User: The target is a bacterial acyl carrier protein: MTNRDKYDQVFMDCFAVPRDALNEAFVYQCVPAWDSVGHMGMIAALEDTFGIMMETDDIIEFGSYTIGVDKLKKYGVEL
The starting nanobody, numbered sequentially along its chain, is: QVQLQESGGGLVQAGGSLRLSCAASGSPRHMHAYGWYRQAPGKQRELLASIIYEWGPTYADSVKDRFTISRDNAKNTVYLQINSLKPEDTAVYYCNSIYNILPDVMSTYWGQGTQVTVSS

A model of the two together, with the target as the first chain:
């Protein structure tokens, strides 16, 4: 699987959405599953998937699918 | 508003151990995560260990064989056990947390820090 495929799979698994929902409009709370608890579960899954440890500000600022692509660059993960 | 208070720092000889505590007070709403950082004089603050509620802890490679993060949910307290201490571990140690300030509105709070000084 590519890094992008792994990233997408985390979102699909955590939020029960199809891949075609994953775009710039997919933002925090746009579906009920992406609440604060779901958010932290998604972060933990990304950390496990890519072997990274995210700083507090990056976790809080991870507001959308597309913002997350940019955030992961800081941790050496190119999507 | 959540408030964090670190304790357990002090002066210790090389090879020694300390247990740092970070106690949360106030009216916390759904504490999601804790992190331990340190900052030595003239250096950038570095993340050492974190724990996300319901998930296991994560550590920086530089400390994962010597440091252990744990928590006591009944006391709203997180700990950092720091073993086999070296002079280069000398720093101010900070905890922070992620919590809900309002339903599904996440925020973060930092403690004031506790000094750890390791003598040779």
């Amino acid at each position: 699987m590519t890094n992008r495929d792994k990233y997408d799979q985390v979102f699909m698994d955590c939020f029960a959405v199809p891949r075609d929902a994953l775009n710039e409009a997919f933002v925090y709370q746009c579906v009920p599953a992406w609440d604060s608890v779901g958010h932290m579960g998604m972060i933990a899954a990304l950390e496990d998937t890519f072997g990274i440890m995210m700083e507090t500000d990056d976790i809080i600022e991870f507001g959308s699918y597309t913002i997350g692509v940019d955030k992961l660059k800081k941790y050496g993960v190119e999507l | 508003q959540v408030q964090l208070q670190e304790s357990g720092g002090g002066l210790v000889q090389a090879g020694g151990s300390l247990r740092l505590s970070c106690a949360a007070s106030g009216s916390p709403r759904h504490m999601h995560a804790y992190g331990w950082y340190r900052q030595a004089p003239g250096k950038q603050r570095e993340l050492l260990a974190s724990i996300i509620y319901e998930w296991g802890p994560t550590y920086a490679d530089s400390v994962k064989d010597r440091f252990t993060i744990s928590r006591d949910n009944a006391k709203n307290t997180v700990y950092l056990q720091i073993n086999s201490l070296k002079p280069e571990d000398t720093a101010v140690y900070y905890c922070n947390s992620i919590y809900n300030i309002l339903p599904d509105v996440m925020s973060t709070y930092w403690g004031q820090g506790t000094q750890v000084t390791v003598s040779s």
Every structure and binding outcome here is predicted, and nothing is measured.

What does D104->Y in the binder's CDR3 do?

Model: Predicted affinity falls. D104 hydrogen-bonds to both the side chain and backbone of target S36, although it sits near the like charge of target D35. Tyrosine keeps the backbone hydrogen bond to target Y28 and lies against target Q29 and D35, but loses both bonds to S36. Elsewhere, binder I98 gains target M40 and binder H32 loses target V37. The S36 bonds seem to be worth more than relief from charge repulsion. The starting design remains the reference.

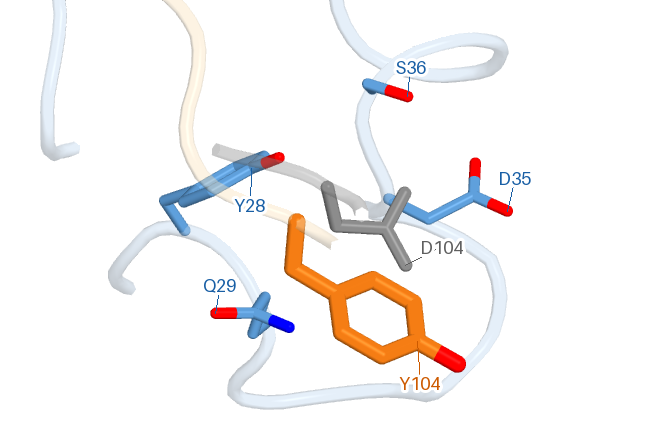
D104->Y beside target Y28, Q29, D35 and S36, with the old side chain gray, the new one orange and target residues blue. Each close-up shows one of several predicted models, with close polar atoms joined by dashes; the text counts only contacts that most of the models share.

User: What about N100->R in the same loop?

Model: This mutant ranks far lower. N100 also hydrogen-bonds to target S36. Arginine may be too long to preserve that bond, but the mutant has no reliably predicted placement, so its contacts are unknown.

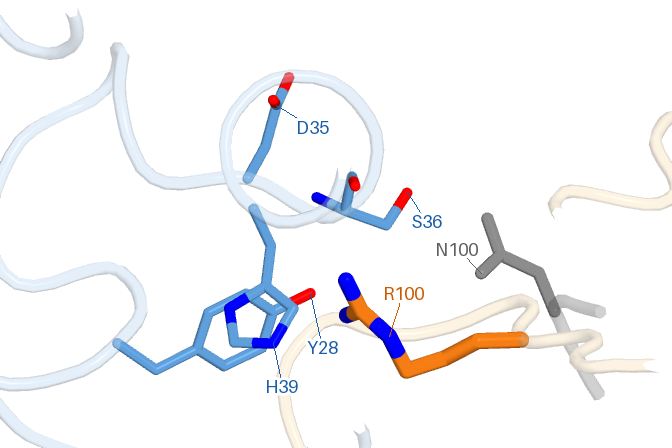
N100->R overlaid on the reference pose, with target Y28, D35, S36 and H39.

User: How does M106->E, also in CDR3, fare?

Model: It is predicted to be strongly deleterious. Methionine rests against target Y28, S36 and H39. The mutant's binding mode is unresolved, but partly burying a charge in place of a flexible, nonpolar chain is probably costly.

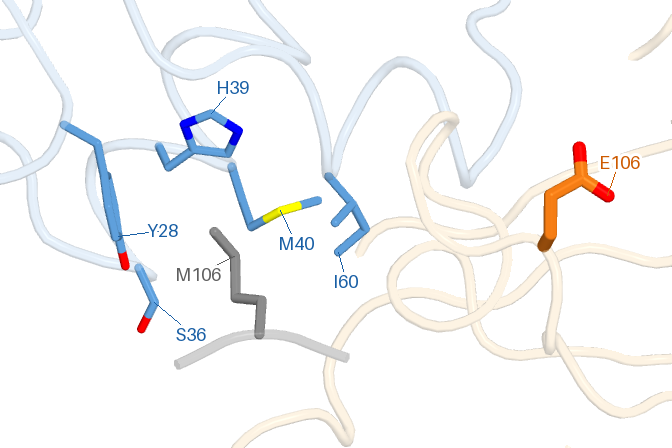
M106->E overlaid on the reference pose, with target Y28, S36, H39, M40 and I60.

User: And I98->D in CDR3?

Model: Predicted affinity falls sharply. I98 sits against target T56, I59 and I60, a largely hydrophobic helical patch. Aspartate gives no dependable complex, plausibly because its carboxylate would shed water while offering little nonpolar surface in return.

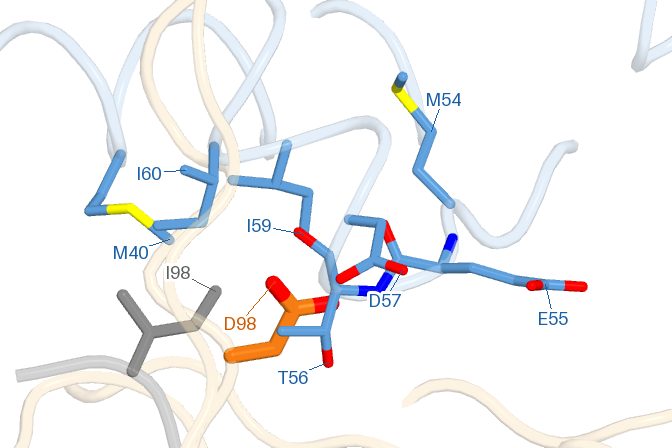
I98->D overlaid on the reference pose, with target residues including T56, D57, I59 and I60.

User: What happens with T108->P, near the end of CDR3?

Model: The mutant is far inferior by the score. Threonine contacts target T56, and where proline would sit is uncertain. Proline removes a backbone NH and restricts the chain, so it may distort the base of the loop.

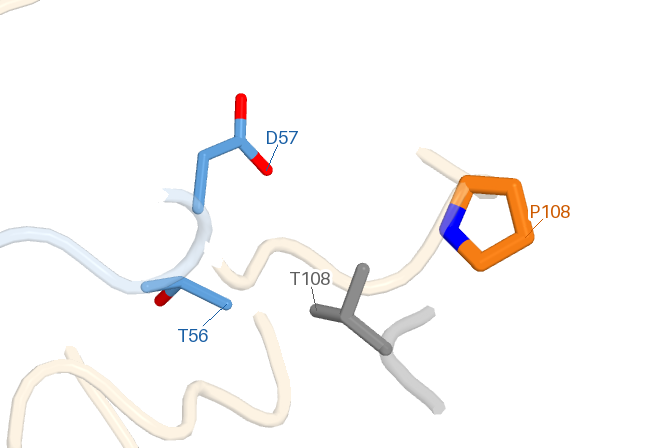
T108->P overlaid on the reference pose, with target T56 and D57.

User: How does I98->L compare with the reference?

Model: It ranks much lower. Leucine is about as hydrophobic as isoleucine, yet the fit against target T56, I59 and I60 is no longer predicted with any certainty. This suggests that shape matters too, since isoleucine branches closer to the backbone.

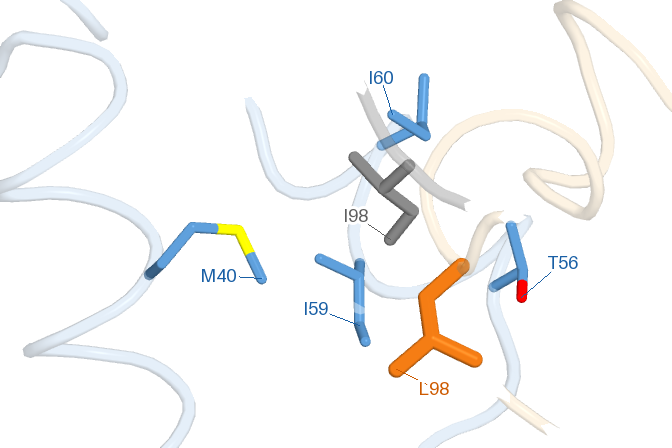
I98->L overlaid on the reference pose, with target M40, T56, I59 and I60.

User: What does S50->D do in CDR2?

Model: Predicted affinity falls steeply. Serine only grazes target M53, so lost contact explains little. The mutant cannot be placed reliably, but target E47 is nearby and could repel the added negative charge.

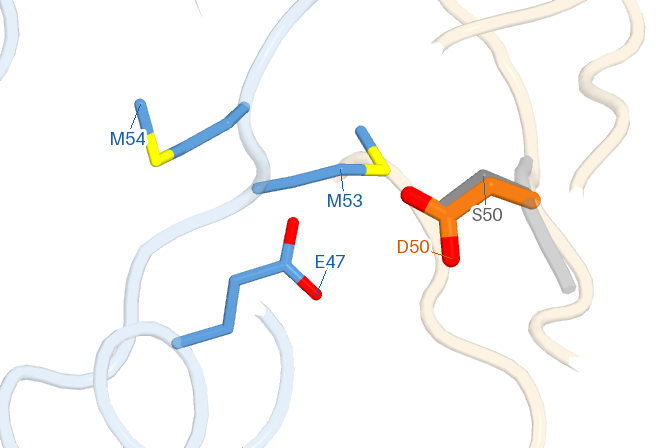
S50->D overlaid on the reference pose, with target E47, M53 and M54.

User: And I52->F in the same loop?

Model: Predicted affinity rises. Isoleucine touches target M40 and A44, while phenylalanine keeps both and also reaches target I43, E47 and I59. The larger ring appears to cover this mostly nonpolar helical surface more fully. Binder framework residue Y37, already bonded to the backbone of target T56, gains a hydrogen bond to its side chain. This mutant becomes the reference.

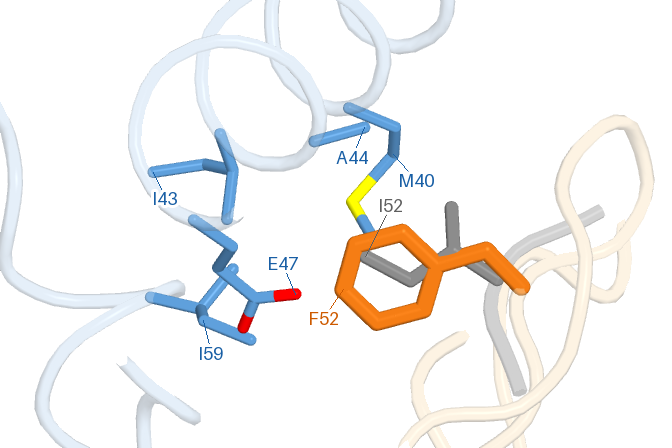
I52->F with target M40, I43, A44, E47 and I59.

User: With F52 in place, what does N100->H do?

Model: It is predicted to be highly deleterious. Asparagine hydrogen-bonds to target S36, whereas histidine leaves the complex poorly defined. Both histidine and arginine can form hydrogen bonds, so the small amide's size and geometry are probably what count.

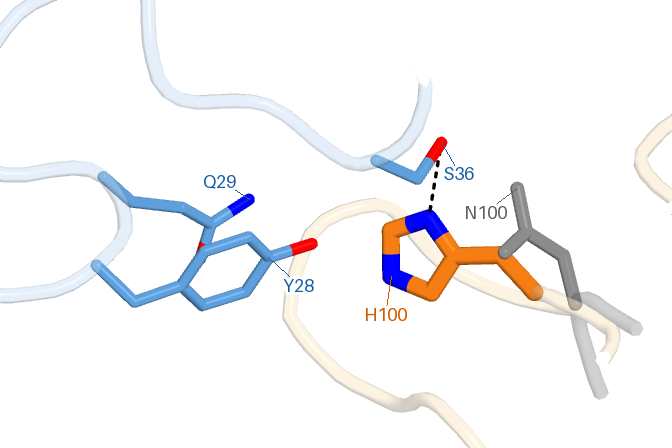
N100->H with target Y28, Q29 and S36.

User: What about S107->D in CDR3?

Model: The mutation is predicted to be roughly neutral. Serine and aspartate both just brush target I60, suggesting that the charge can stay in water. Binder T108 gains contact with target I60, to no clear benefit. The reference keeps S107.

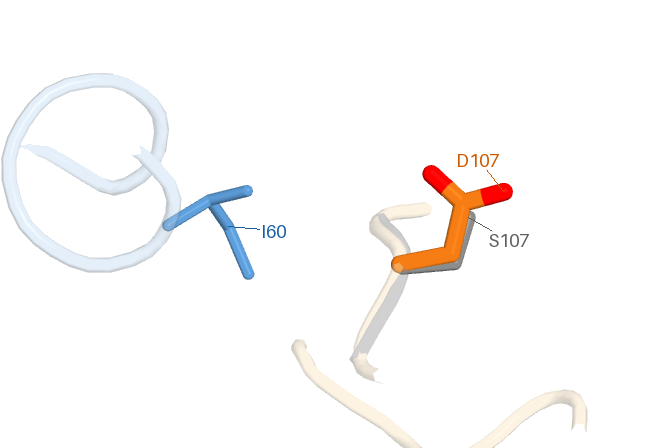
S107->D with target I60.

User: How does S97->N, early in CDR3, turn out?

Model: It ranks far below the reference. Serine makes only glancing contact with target T56, and the mutant has no trustworthy placement, so the contacts do not explain this result. A larger side chain might disturb the loop's own structure.

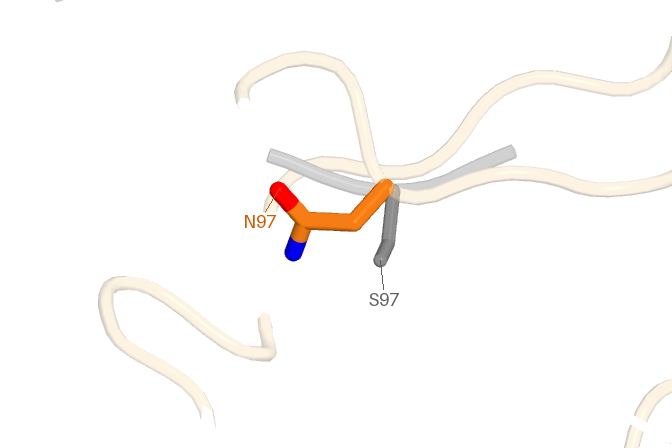
S97->N overlaid on the reference pose, with no target residue close enough to be drawn.

User: What does I98->D do now that the binder carries F52?

Model: Predicted affinity again falls sharply. Isoleucine still covers target T56, I59 and I60 in the reference, and aspartate again yields no well-defined complex. The extra packing from binder F52 apparently cannot compensate.

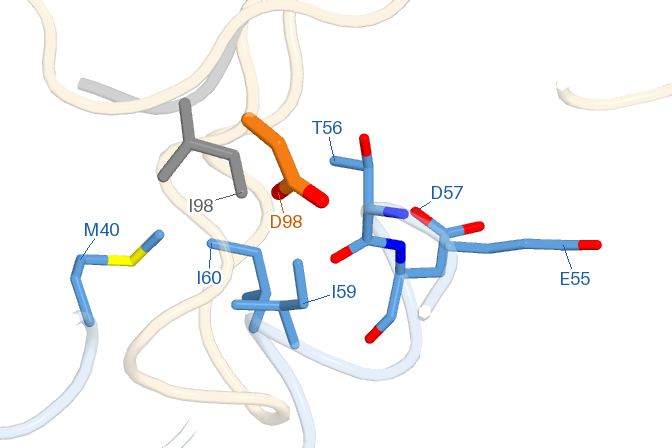
I98->D overlaid on the reference pose, with target M40, E55, T56, D57, I59 and I60.

User: And W55->G in CDR2?

Model: By the score, this mutant is greatly inferior. Tryptophan lies across target M40, G41 and A44, where the small glycine and alanine leave room for a broad ring against the helix. The mutant's arrangement is uncertain, but removing the ring probably uncovers that surface and may loosen the loop.

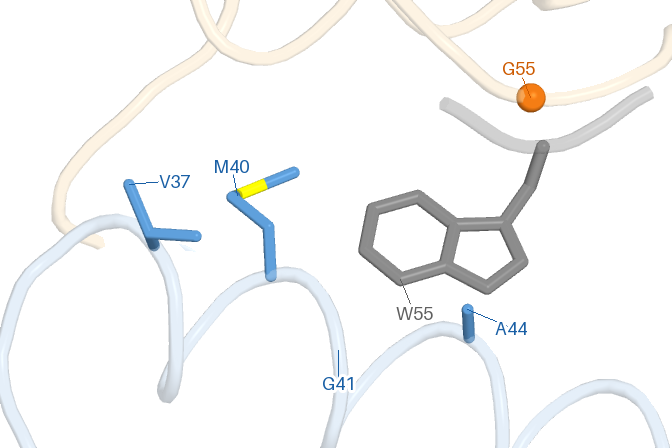
W55->G overlaid on the reference pose, with target V37, M40, G41 and A44.

User: What is the effect of I98->K?

Model: The mutant ranks far lower. Lysine has no convincingly modelled substitute for isoleucine's contacts with target T56, I59 and I60. Taken with aspartate and leucine, this suggests that the patch needs both nonpolar character and a particular shape.

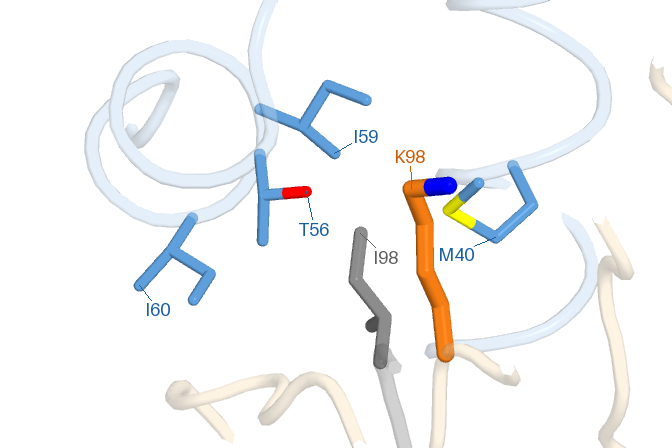
I98->K with target M40, T56, I59 and I60.

User: How about M106->Y?

Model: A large fall in affinity is predicted. Methionine fits among target Y28, S36 and H39, while the tyrosine mutant's contacts cannot be assigned. A rigid ring may be too bulky here. Together with the glutamate result, this points to a slim, uncharged side chain.

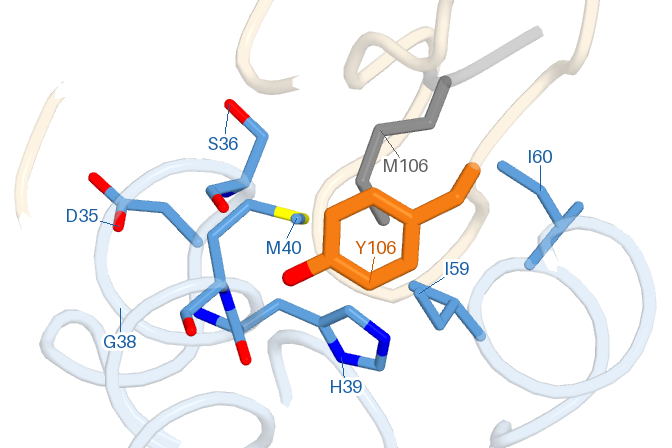
M106->Y overlaid on the reference pose, with target residues including S36, H39, M40 and I60.

User: What does S50->H do?

Model: It is predicted to be beneficial. Where serine hardly reaches target M53, histidine packs against it and hydrogen-bonds to target E47. Histidine can donate a hydrogen bond to that carboxylate, whereas aspartate would likely repel it. That fits both outcomes, although the aspartate mutant lacks F52. H50 joins F52 in the reference.

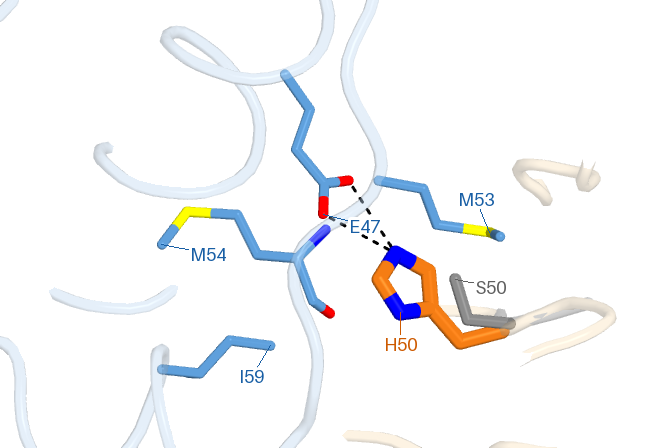
S50->H with target E47, M53, M54 and I59.

User: Which design ranks highest overall?

Model: The double mutant S50->H/I52->F, which ranks far higher than the start and has a confidently predicted interface. Its sequence is: QVQLQESGGGLVQAGGSLRLSCAASGSPRHMHAYGWYRQAPGKQRELLAHIFYEWGPTYADSVKDRFTISRDNAKNTVYLQINSLKPEDTAVYYCNSIYNILPDVMSTYWGQGTQVTVSS

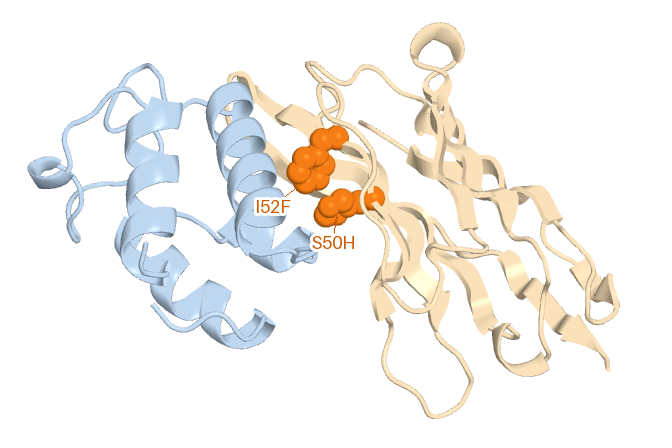
The whole final complex, with the target pale blue, the binder pale orange and the S50->H/I52->F side chains as orange spheres.

User: What does this target want from a binder?

Model: The predictions favor aromatic CDR2 side chains against the target helix running through M40, A44 and E47. Binder F52 and W55 cover its nonpolar face, while binder H50 supplies a hydrogen bond to target E47 and packing against target M53.

In CDR3, they favor isoleucine at 98 against target T56, I59 and I60, and flexible methionine at 106 beside target Y28 and H39. Compact polar residues, binder N100 and D104, join H32 of CDR1 in hydrogen bonding to target S36. Binder Y37 and N96 bond to target T56, and binder L47 and T58 contact target M53, though no mutant tests these four or H32.

The predictions disfavor charge or altered branching at binder position 98, acids at 50 and 106, bulkier residues at 97, 100, 104 and 106, proline at 108 and loss of the ring at 55. Position 107 tolerates aspartate without a clear gain. Overall, predicted affinity is best served by preserving the close fit of CDR3 while extending the contacts of CDR2.